Interviewer: A helix glutamine sits amid the antibody's contacts on our target, the OTU domain of mouse OTU domain-containing protein 4.

The target sequence is: LYRKLVAKDGSCLFRAVAEQVLHSQSRHVEVRMACIRYLRENREKFEAFIEGSFEEYLKRLENPQEWVGQVEISALSLMYRKDFVIYQEPNVSPSHVTENNFPEKVLLCFSNGNHYDIVYPI

The starting antibody Fv is: VH: EVQLVQSGAEVKKPGSSVKVSCKASGGIFRDYAMSWVRQAPGQGLEWMGGIMPKRGTTNYAQKFQGRVTITADESTSTAYMELSSLRSEDTAVYYCARGHDDDNPLALSWGQGTLVTVSS VL: NFMLTQPHSVSESPGKTVTISCTRSSGSIVLYLVYWYQQRPGSAPTTVIYRNNERPSGVPDRFSGSIDSSSNSASLTISGLKTEDEADYYCQSLGHSGRTGVFGGGTKLTVL

Predicted complex (target, then binder):
């Protein structure tokens, strides 16, 4: 496996997805805003997983330093029709964090409990 | 070294409020999330809410939304938890906890606990 | 919303190894940090594992944490059990937004 570094800022998930889908990490803001729009338009699918107000959650997500997790990954999987696979450690089996049966995958490395980098097959 | 020192035990009547303090030493106060956790007699740990001072955010467990207020005073390095409309089932030990950083509310260091007894 | 499920109790003999599980019912556990706490009777909790597998200063290396993505669970492993390890153990993990923390129900460890 080949690891491609992603800038270590609060937007690393969206940067990784922007490279995979838009072919440029610099377009991560577009991906973040599209994700927020998708969540808003599909509130009935996602609201049950959000603690507190759904509208407040979406406002916080506009902040590039906000934590992102399973809700955003699930939305991005459906939006771009790609399943997400997370590698954490050498010699540890990867985690299939979405299972929508899409033929294409986004391979990420999750490190230090807070950072995503891109993984490519050799 | 981190020390979290809480205010002393309290006895309260139903319908009243309690405000528990937690003074932190060690590190820069706003760099760490602070959480409040309670434990009723014979029961497990229950997360009530937390504050992330650097982010300016406060989050509460849904069960306590509307009854709990968590605040912090950086000038005194002290966090506060106020629980209103007390009932007998609010009798518990209340702990403050400090996170590893300001990114999440999970606990690394714990206060000694404050017993709050609610009785008529 | 989700649950963290722990066994109610476990027991093992001094010198042996015990593993306490913590299974997350919704959301992939690998995306959310797991912390472990020890609470002896009458005492405040103390953190024995943070960030899945790291030990705070002063915690012996016989305490270890791990994540298993296939079972969507975390584990606390205590080797070389001592009678002083007899306590309640709680796992905690992040809520779906990463802004809340949820505790498991707790596990009573008895060292026989």
């Amino acid at each position: 496996l080949y690891r491609k570094l992603v800038a270590k800022d609060g937007s690393c998930l969206f940067r990784a997805v922007a490279e995979q889908v838009l072919h440029s990490q610099s377009r991560h803001v577009e991906v973040r805003m599209a994700c927020i729009r998708y969540l808003r338009e599909n509130r009935e699918k996602f609201e049950a997983f959000i603690e507190g107000s759904f509208e407040e959650y979406l406002k916080r997500l506009e902040n590039p330093q906000e934590w992102v997790g399973q809700v955003e990954i699930s939305a991005l999987s459906l939006m771009y029709r790609k399943d997400f696979v997370i590698y954490q450690e050498p010699n540890v089996s990867p985690s299939h964090v979405t299972e929508n049966n899409f033929p294409e995958k986004v391979l990420l490395c999750f490190s230090n409990g807070n950072h995503y980098d891109i993984v490519y097959p050799i | 070294e981190v020390q979290l020192v809480q205010s002393g035990a309290e006895v309260k009547k139903p319908g009243s409020s309690v405000k528990v303090s937690c003074k932190a030493s060690g590190g820069i106060f706003r760099d760490y999330a602070m959480s409040w956790v309670r434990q009723a007699p014979g029961q497990g740990l229950e997360w009530m809410g937390g504050i992330m001072p650097k982010r300016g955010t406060t989050n509460y467990a849904q069960k306590f939304q509307g009854r709990v207020t968590i605040t912090a005073d950086e000038s005194t390095s002290t966090a506060y938890m106020e629980l209103s409309s007390l009932r007998s089932e609010d009798t518990a030990v209340y702990y403050c906890a400090r996170g590893h950083d300001d990114d999440n509310p999970l606990a690394l260091s714990w206060g000694q606990g404050t017993l709050v007894t609610v009785s008529s | 919303n989700f649950m963290l499920t722990q066994p109610h109790s476990v027991s093992e003999s001094p010198g042996k190894t015990v593993t306490i599980s913590c299974t997350r019912s919704s959301g992939s556990i690998v995306l959310y940090l797991v912390y472990w706490y020890q609470q002896r009777p009458g005492s405040a909790p103390t953190t024995v594992i943070y960030r899945n597998n790291e030990r705070p200063s002063g915690v012996p290396d016989r305490f270890s944490g791990s994540i298993d993505s296939s079972s969507n669970s975390a584990s606390l492993t205590i080797s070389g059990l001592k009678t002083e390890d007899e306590a309640d153990y709680y796992c905690q993990s992040l809520g779906h937004s990463g802004r809340t923390g949820v505790f498991g129900g707790g596990t009573k460890l008895t060292v026989l």

How is that glutamine held?

Designer: Target Gln70 lies against the light chain's CDR-L1 loop. All structures and binding effects here are computed predictions, with no experimental measurements behind them. Numbering runs sequentially along each chain, and antibody residues are marked heavy or light.

Interviewer: The first candidate is light Ser28His + Arg51Leu + His96Asn + Thr100Asn. The old residues respectively hydrogen-bond to target Gln70, graze Asn112, rest on Phe49 and hydrogen-bond to Glu51. How does it rank against the starting baseline?

Designer: Far below it in predicted binding. No reliable pose emerges, so no single mutation can be blamed.

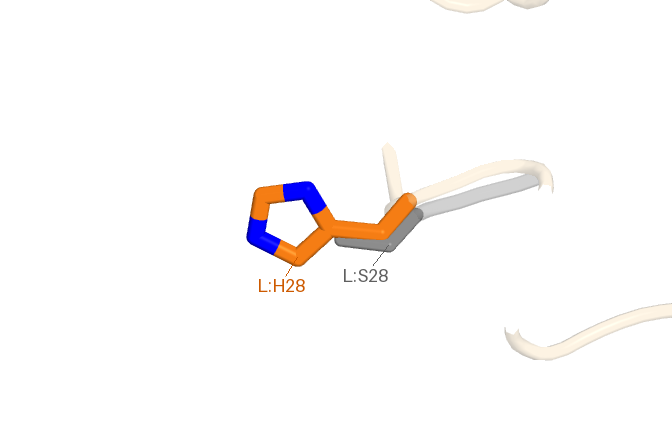
Light Ser28His, with the old binder overlaid on the new pose, shows the old side chain in gray and the new in orange, with no target residue (otherwise blue) near enough to draw. These views use one predicted model apiece and draw its polar contacts as dashes; the text goes by what most predictions agree on, which may be fewer bonds.

Interviewer: Take heavy Arg55Leu + Thr58Glu with light Leu31Phe + Gly98Leu. Heavy Arg55 bonds to the target's Gln65 backbone, and heavy Thr58 skims Arg60. Light Leu31 nestles against target Gln70, Ile73 and Val97, and light Gly98 grazes Trp67. Does this bind better?

Designer: No, predicted binding is far worse, with no dependable pose. Phenylalanine might crowd the leucine's niche, but that mutation isn't isolated.

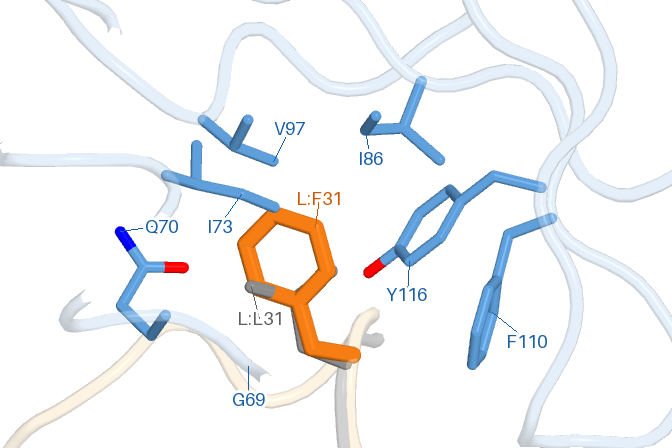
Light Leu31Phe is shown among target Gln70, Ile73, Val97, Phe110 and Tyr116.

Interviewer: What happens with light Tyr32His + Leu94Tyr + His96Phe + Arg99Asp? The originals bond to the target's Gln70 backbone, touch Trp67, touch Phe49, and form a salt bridge with Glu66 near Arg60.

Designer: Predicted binding gets much weaker, and the pose is uncertain. Aspartate could relieve repulsion from target Arg60 yet repel Glu66, though the other mutations may matter as much.

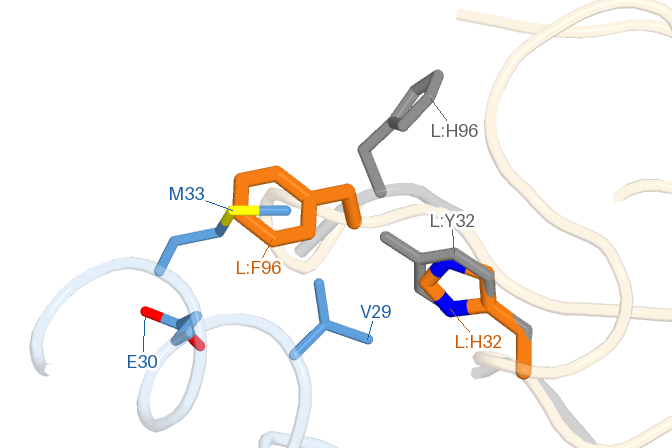
Light His96Phe + Tyr32His appear with target Val29, Glu30 and Met33, the old binder overlaid on the new pose.

Interviewer: Consider heavy Arg55Ser with light Arg51Ser + His96Asp + Arg99Glu, replacing residues that meet target Gln65, Asn112 (faintly), Phe49, and Glu66 and Arg60. What is the expected outcome?

Designer: Predicted binding is greatly diminished. There is no trustworthy pose, but added negative charge plausibly suits a surface bearing Glu51 and Glu66 poorly.

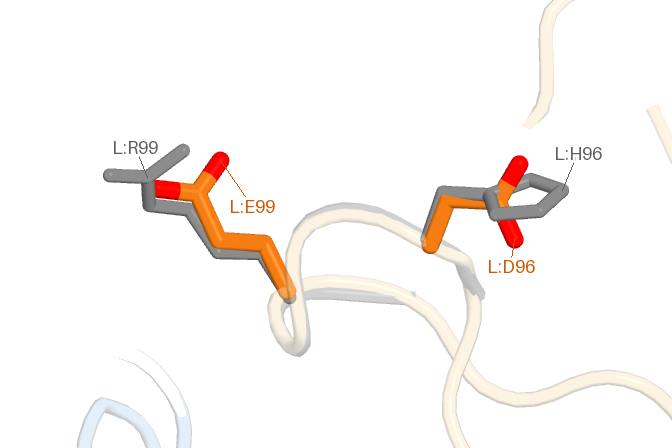
Light Arg99Glu + His96Asp appear with the old binder overlaid on the new pose and no target residue within drawing range.

Interviewer: Light Ser28Asn replaces a serine that bonds to target Gln70 and touches Val97. It binds about as well as the baseline: true or false?

Designer: False; it is predicted to bind better and becomes the baseline. Asparagine keeps the bonds to target Gln70 and adds one to the Val97 backbone, probably thanks to its longer reach.

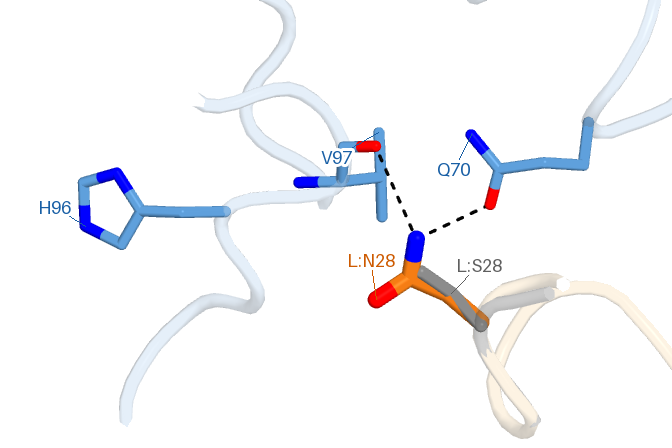
Light Ser28Asn is shown with target Gln70, His96 and Val97.

Interviewer: Light His96 now rests on target Phe49 and Val71. Does light His96Trp help, hurt or do neither?

Designer: It hurts predicted binding. Tryptophan keeps those partners, adds target Gln70 and bonds through its backbone to Glu51, while light Val30 leaves target Ser95. The contacts don't clearly explain the loss.

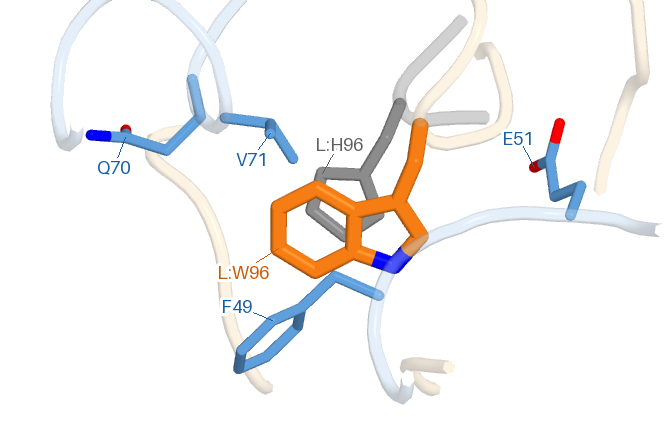
Light His96Trp is shown with target Phe49, Glu51, Gln70 and Val71.

Interviewer: Where does light Ser26Ile + Gly27Asn + Ser97Trp + Arg99Tyr rank? The originals touch target Phe49, graze Gln70, touch Tyr57, and pair with Glu66 beside Arg60.

Designer: About level in predicted binding, so the baseline stays. Isoleucine keeps target Phe49, asparagine meets Gln70, tryptophan spreads over Tyr57, Arg60, Leu61 and Glu66, and tyrosine bonds to Arg60. Losing the salt bridge and some packing elsewhere may offset those gains.

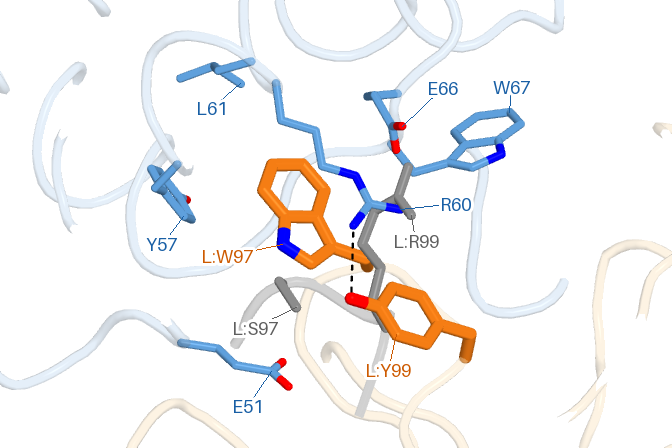
Light Ser97Trp + Arg99Tyr are shown with target Tyr57, Arg60, Leu61 and Glu66.

Interviewer: Light Gly98 only brushes target Trp67. Does light Gly98Val improve binding?

Designer: No, it is predicted to bind worse. Valine presses on Trp67, but light Val30 loses target Gln88 and light Ser69 loses its bond to target Ser95. The branched side chain may shift how the antibody sits.

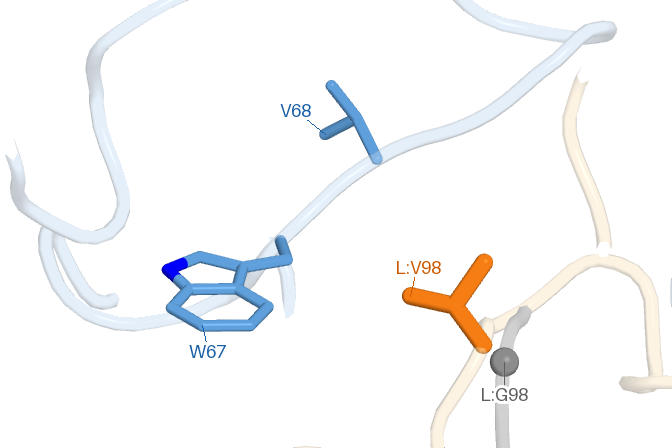
Light Gly98Val is shown with target Trp67 and Val68.

Interviewer: What if we choose light Asn28Phe + Leu33Thr + His96Phe + Gly98Val? The asparagine bonds to target Gln70 and Val97, the leucine touches Gly113, the histidine meets Phe49 and Val71, and the glycine skims Trp67.

Designer: Computed binding gets far weaker, without a credible pose. Phenylalanine cannot make asparagine's side-chain bonds, and the valine is unfavorable alone, so both may contribute.

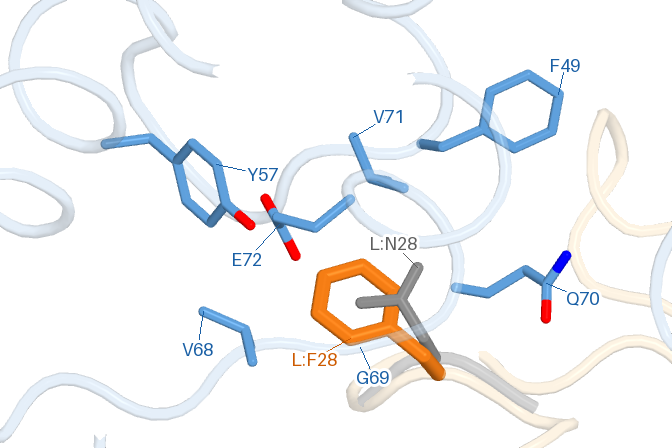
Light Asn28Phe appears with target Phe49, Gln70 and Val71, the old binder overlaid on the new pose.

Interviewer: What do you expect from heavy Leu108Ala with light Val30Ile + Leu33Gly + Gly98Arg? Heavy Leu108 has no stable target contact. The valine meets target Gln88 and Ser95, the light leucine meets Gly113, and the glycine grazes Trp67.

Designer: Predicted binding improves greatly, making this the baseline. Isoleucine adds target Ile86 and arginine bonds to the Gly113 backbone, while the alanine and new glycine make no lasting contact. Light Leu31 trades target Ile73 for Phe110, and light Asn28 loses its side-chain bonds. The new contacts may outweigh the losses, but this candidate cannot apportion credit.

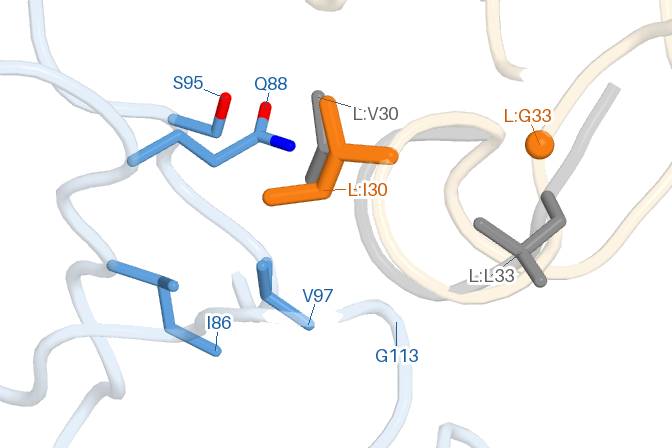
Light Val30Ile + Leu33Gly are shown with target Ile86, Gln88, Ser95 and Gly113.

Interviewer: Light Ser26 touches target Phe49. Light Ser26Tyr and the baseline bind about equally: true or false?

Designer: False; modelled binding is better, and the mutation joins the baseline. Tyrosine spans target Phe49, Gln70 and Val71, likely covering surface that serine cannot reach.

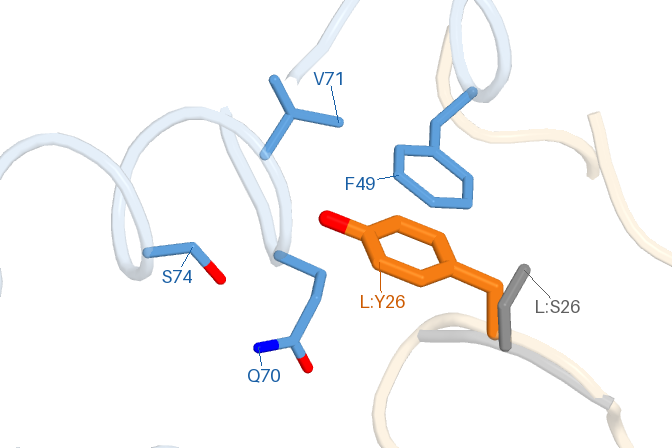
Light Ser26Tyr is shown with target Phe49, Gln70, Val71 and Ser74.

Interviewer: Light Ile30 lies against target Ile86, Gln88 and Ser95. How do you rate light Ile30Val?

Designer: It hurts, by prediction. Valine keeps Gln88 and Ser95 but loses Ile86, suggesting that isoleucine's extra carbon makes a useful hydrophobic contact.

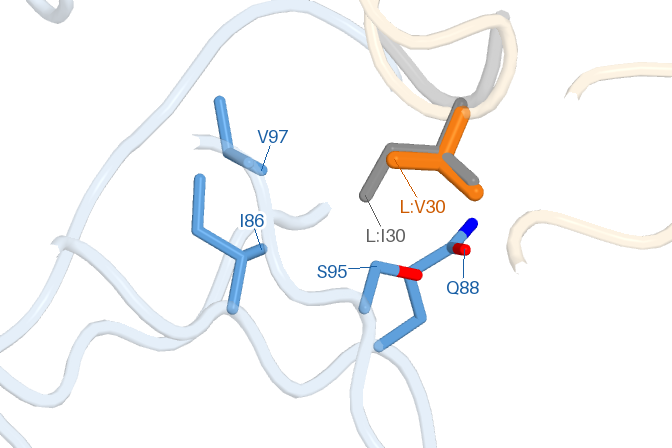
Light Ile30Val is shown with target Ile86, Gln88, Ser95 and Val97.

Interviewer: Light Ser97 now hydrogen-bonds to target Glu51. How does light Ser97His rank?

Designer: Below the baseline in predicted binding. Histidine touches target Tyr57 and bonds to Glu72, but both this position and the light His96 backbone let go of Glu51, apparently a poor trade.

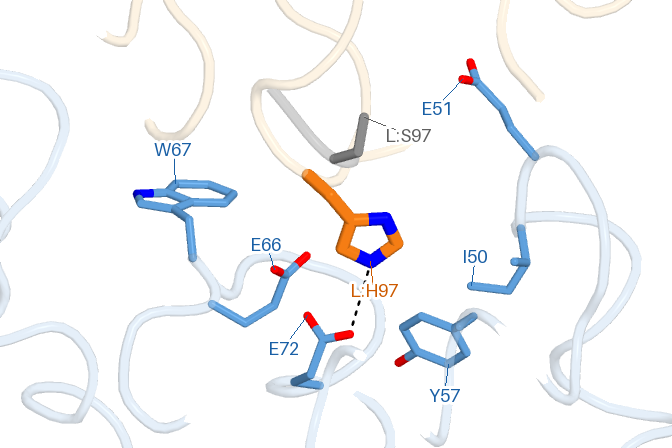
Light Ser97His is shown with target Glu51, Tyr57 and Glu72.

Interviewer: Light Tyr26 covers target Phe49, Gln70 and Val71. Does light Tyr26Ile bind better?

Designer: No, it is expected to bind worse. Like serine, isoleucine reaches only Phe49, so the ring's span seems to matter more than hydrophobicity alone.

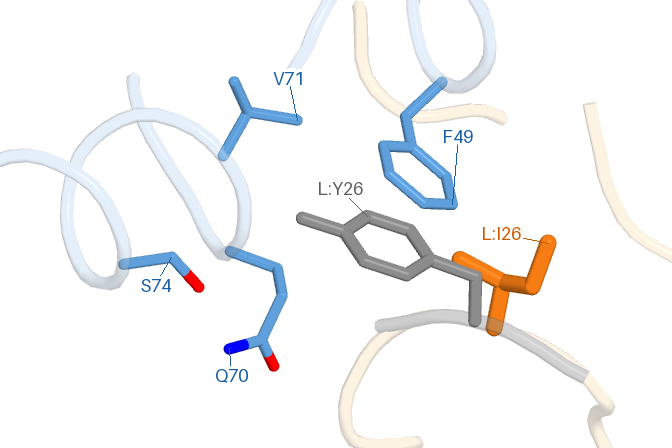
Light Tyr26Ile is shown with target Phe49, Gln70, Val71 and Ser74.

Interviewer: What happens with light Ser97Trp alone, replacing the serine bonded to target Glu51?

Designer: Predicted binding gets weaker. Tryptophan covers target Tyr57, Arg60, Leu61 and Glu66, but the same Glu51 bonds disappear as with histidine. The earlier tie involving tryptophan has other mutations and a baseline whose serine lacks that bond, which may explain the difference.

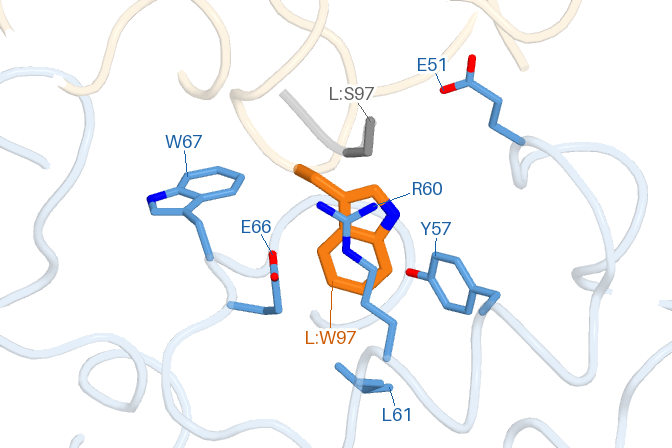
Light Ser97Trp is shown with target Glu51, Tyr57, Arg60, Leu61 and Glu66.

Interviewer: Which design is best overall?

Designer: The one carrying heavy Leu108Ala and light Ser26Tyr + Ser28Asn + Val30Ile + Leu33Gly + Gly98Arg. It has a confidently modelled interface and is predicted to bind far better than the start.

Its sequence is: VH: EVQLVQSGAEVKKPGSSVKVSCKASGGIFRDYAMSWVRQAPGQGLEWMGGIMPKRGTTNYAQKFQGRVTITADESTSTAYMELSSLRSEDTAVYYCARGHDDDNPLAASWGQGTLVTVSS VL: NFMLTQPHSVSESPGKTVTISCTRSYGNIILYGVYWYQQRPGSAPTTVIYRNNERPSGVPDRFSGSIDSSSNSASLTISGLKTEDEADYYCQSLGHSRRTGVFGGGTKLTVL

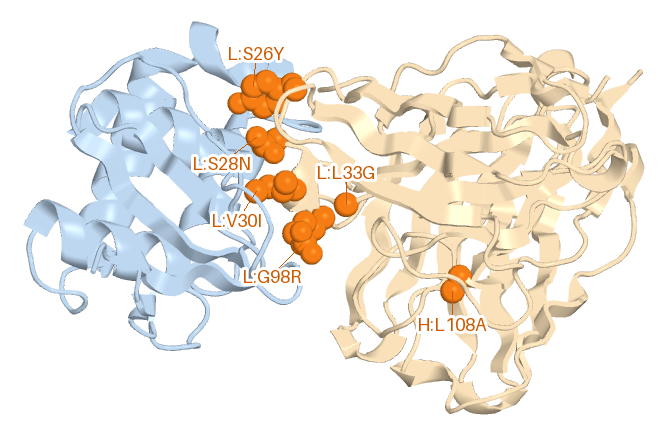
The whole final complex shows the target in pale blue, the binder in pale orange and side chains that differ from the start as orange spheres.

Interviewer: So what does this target want from a binder?

Designer: The predictions favor an interface carried by the light chain. In CDR-L1, they prefer a broad ring, light Tyr26, across target Phe49, Gln70 and Val71, and a hydrophobic side chain, light Ile30, long enough to reach target Ile86. Light Asn28 beats serine, though its side-chain bonds don't persist. Light Leu31 and Tyr32 flank target Gln70, but neither is varied alone.

In CDR-L3, they favor polar partners for an acidic surface. Light His96 bonds to target Glu72, while its backbone, the small light Ser97 and light Thr100 hold target Glu51. Light Arg99 pairs with target Glu66, and light Arg98 reaches target Trp67 and Gly113, though neither arginine's contribution is isolated.

They disfavor tryptophan at light 96, histidine or tryptophan at light 97, valine at light 98 and, more tentatively, acidic residues in that loop. Extra packing there seems a poor bargain when it costs the hydrogen bonds to target Glu51.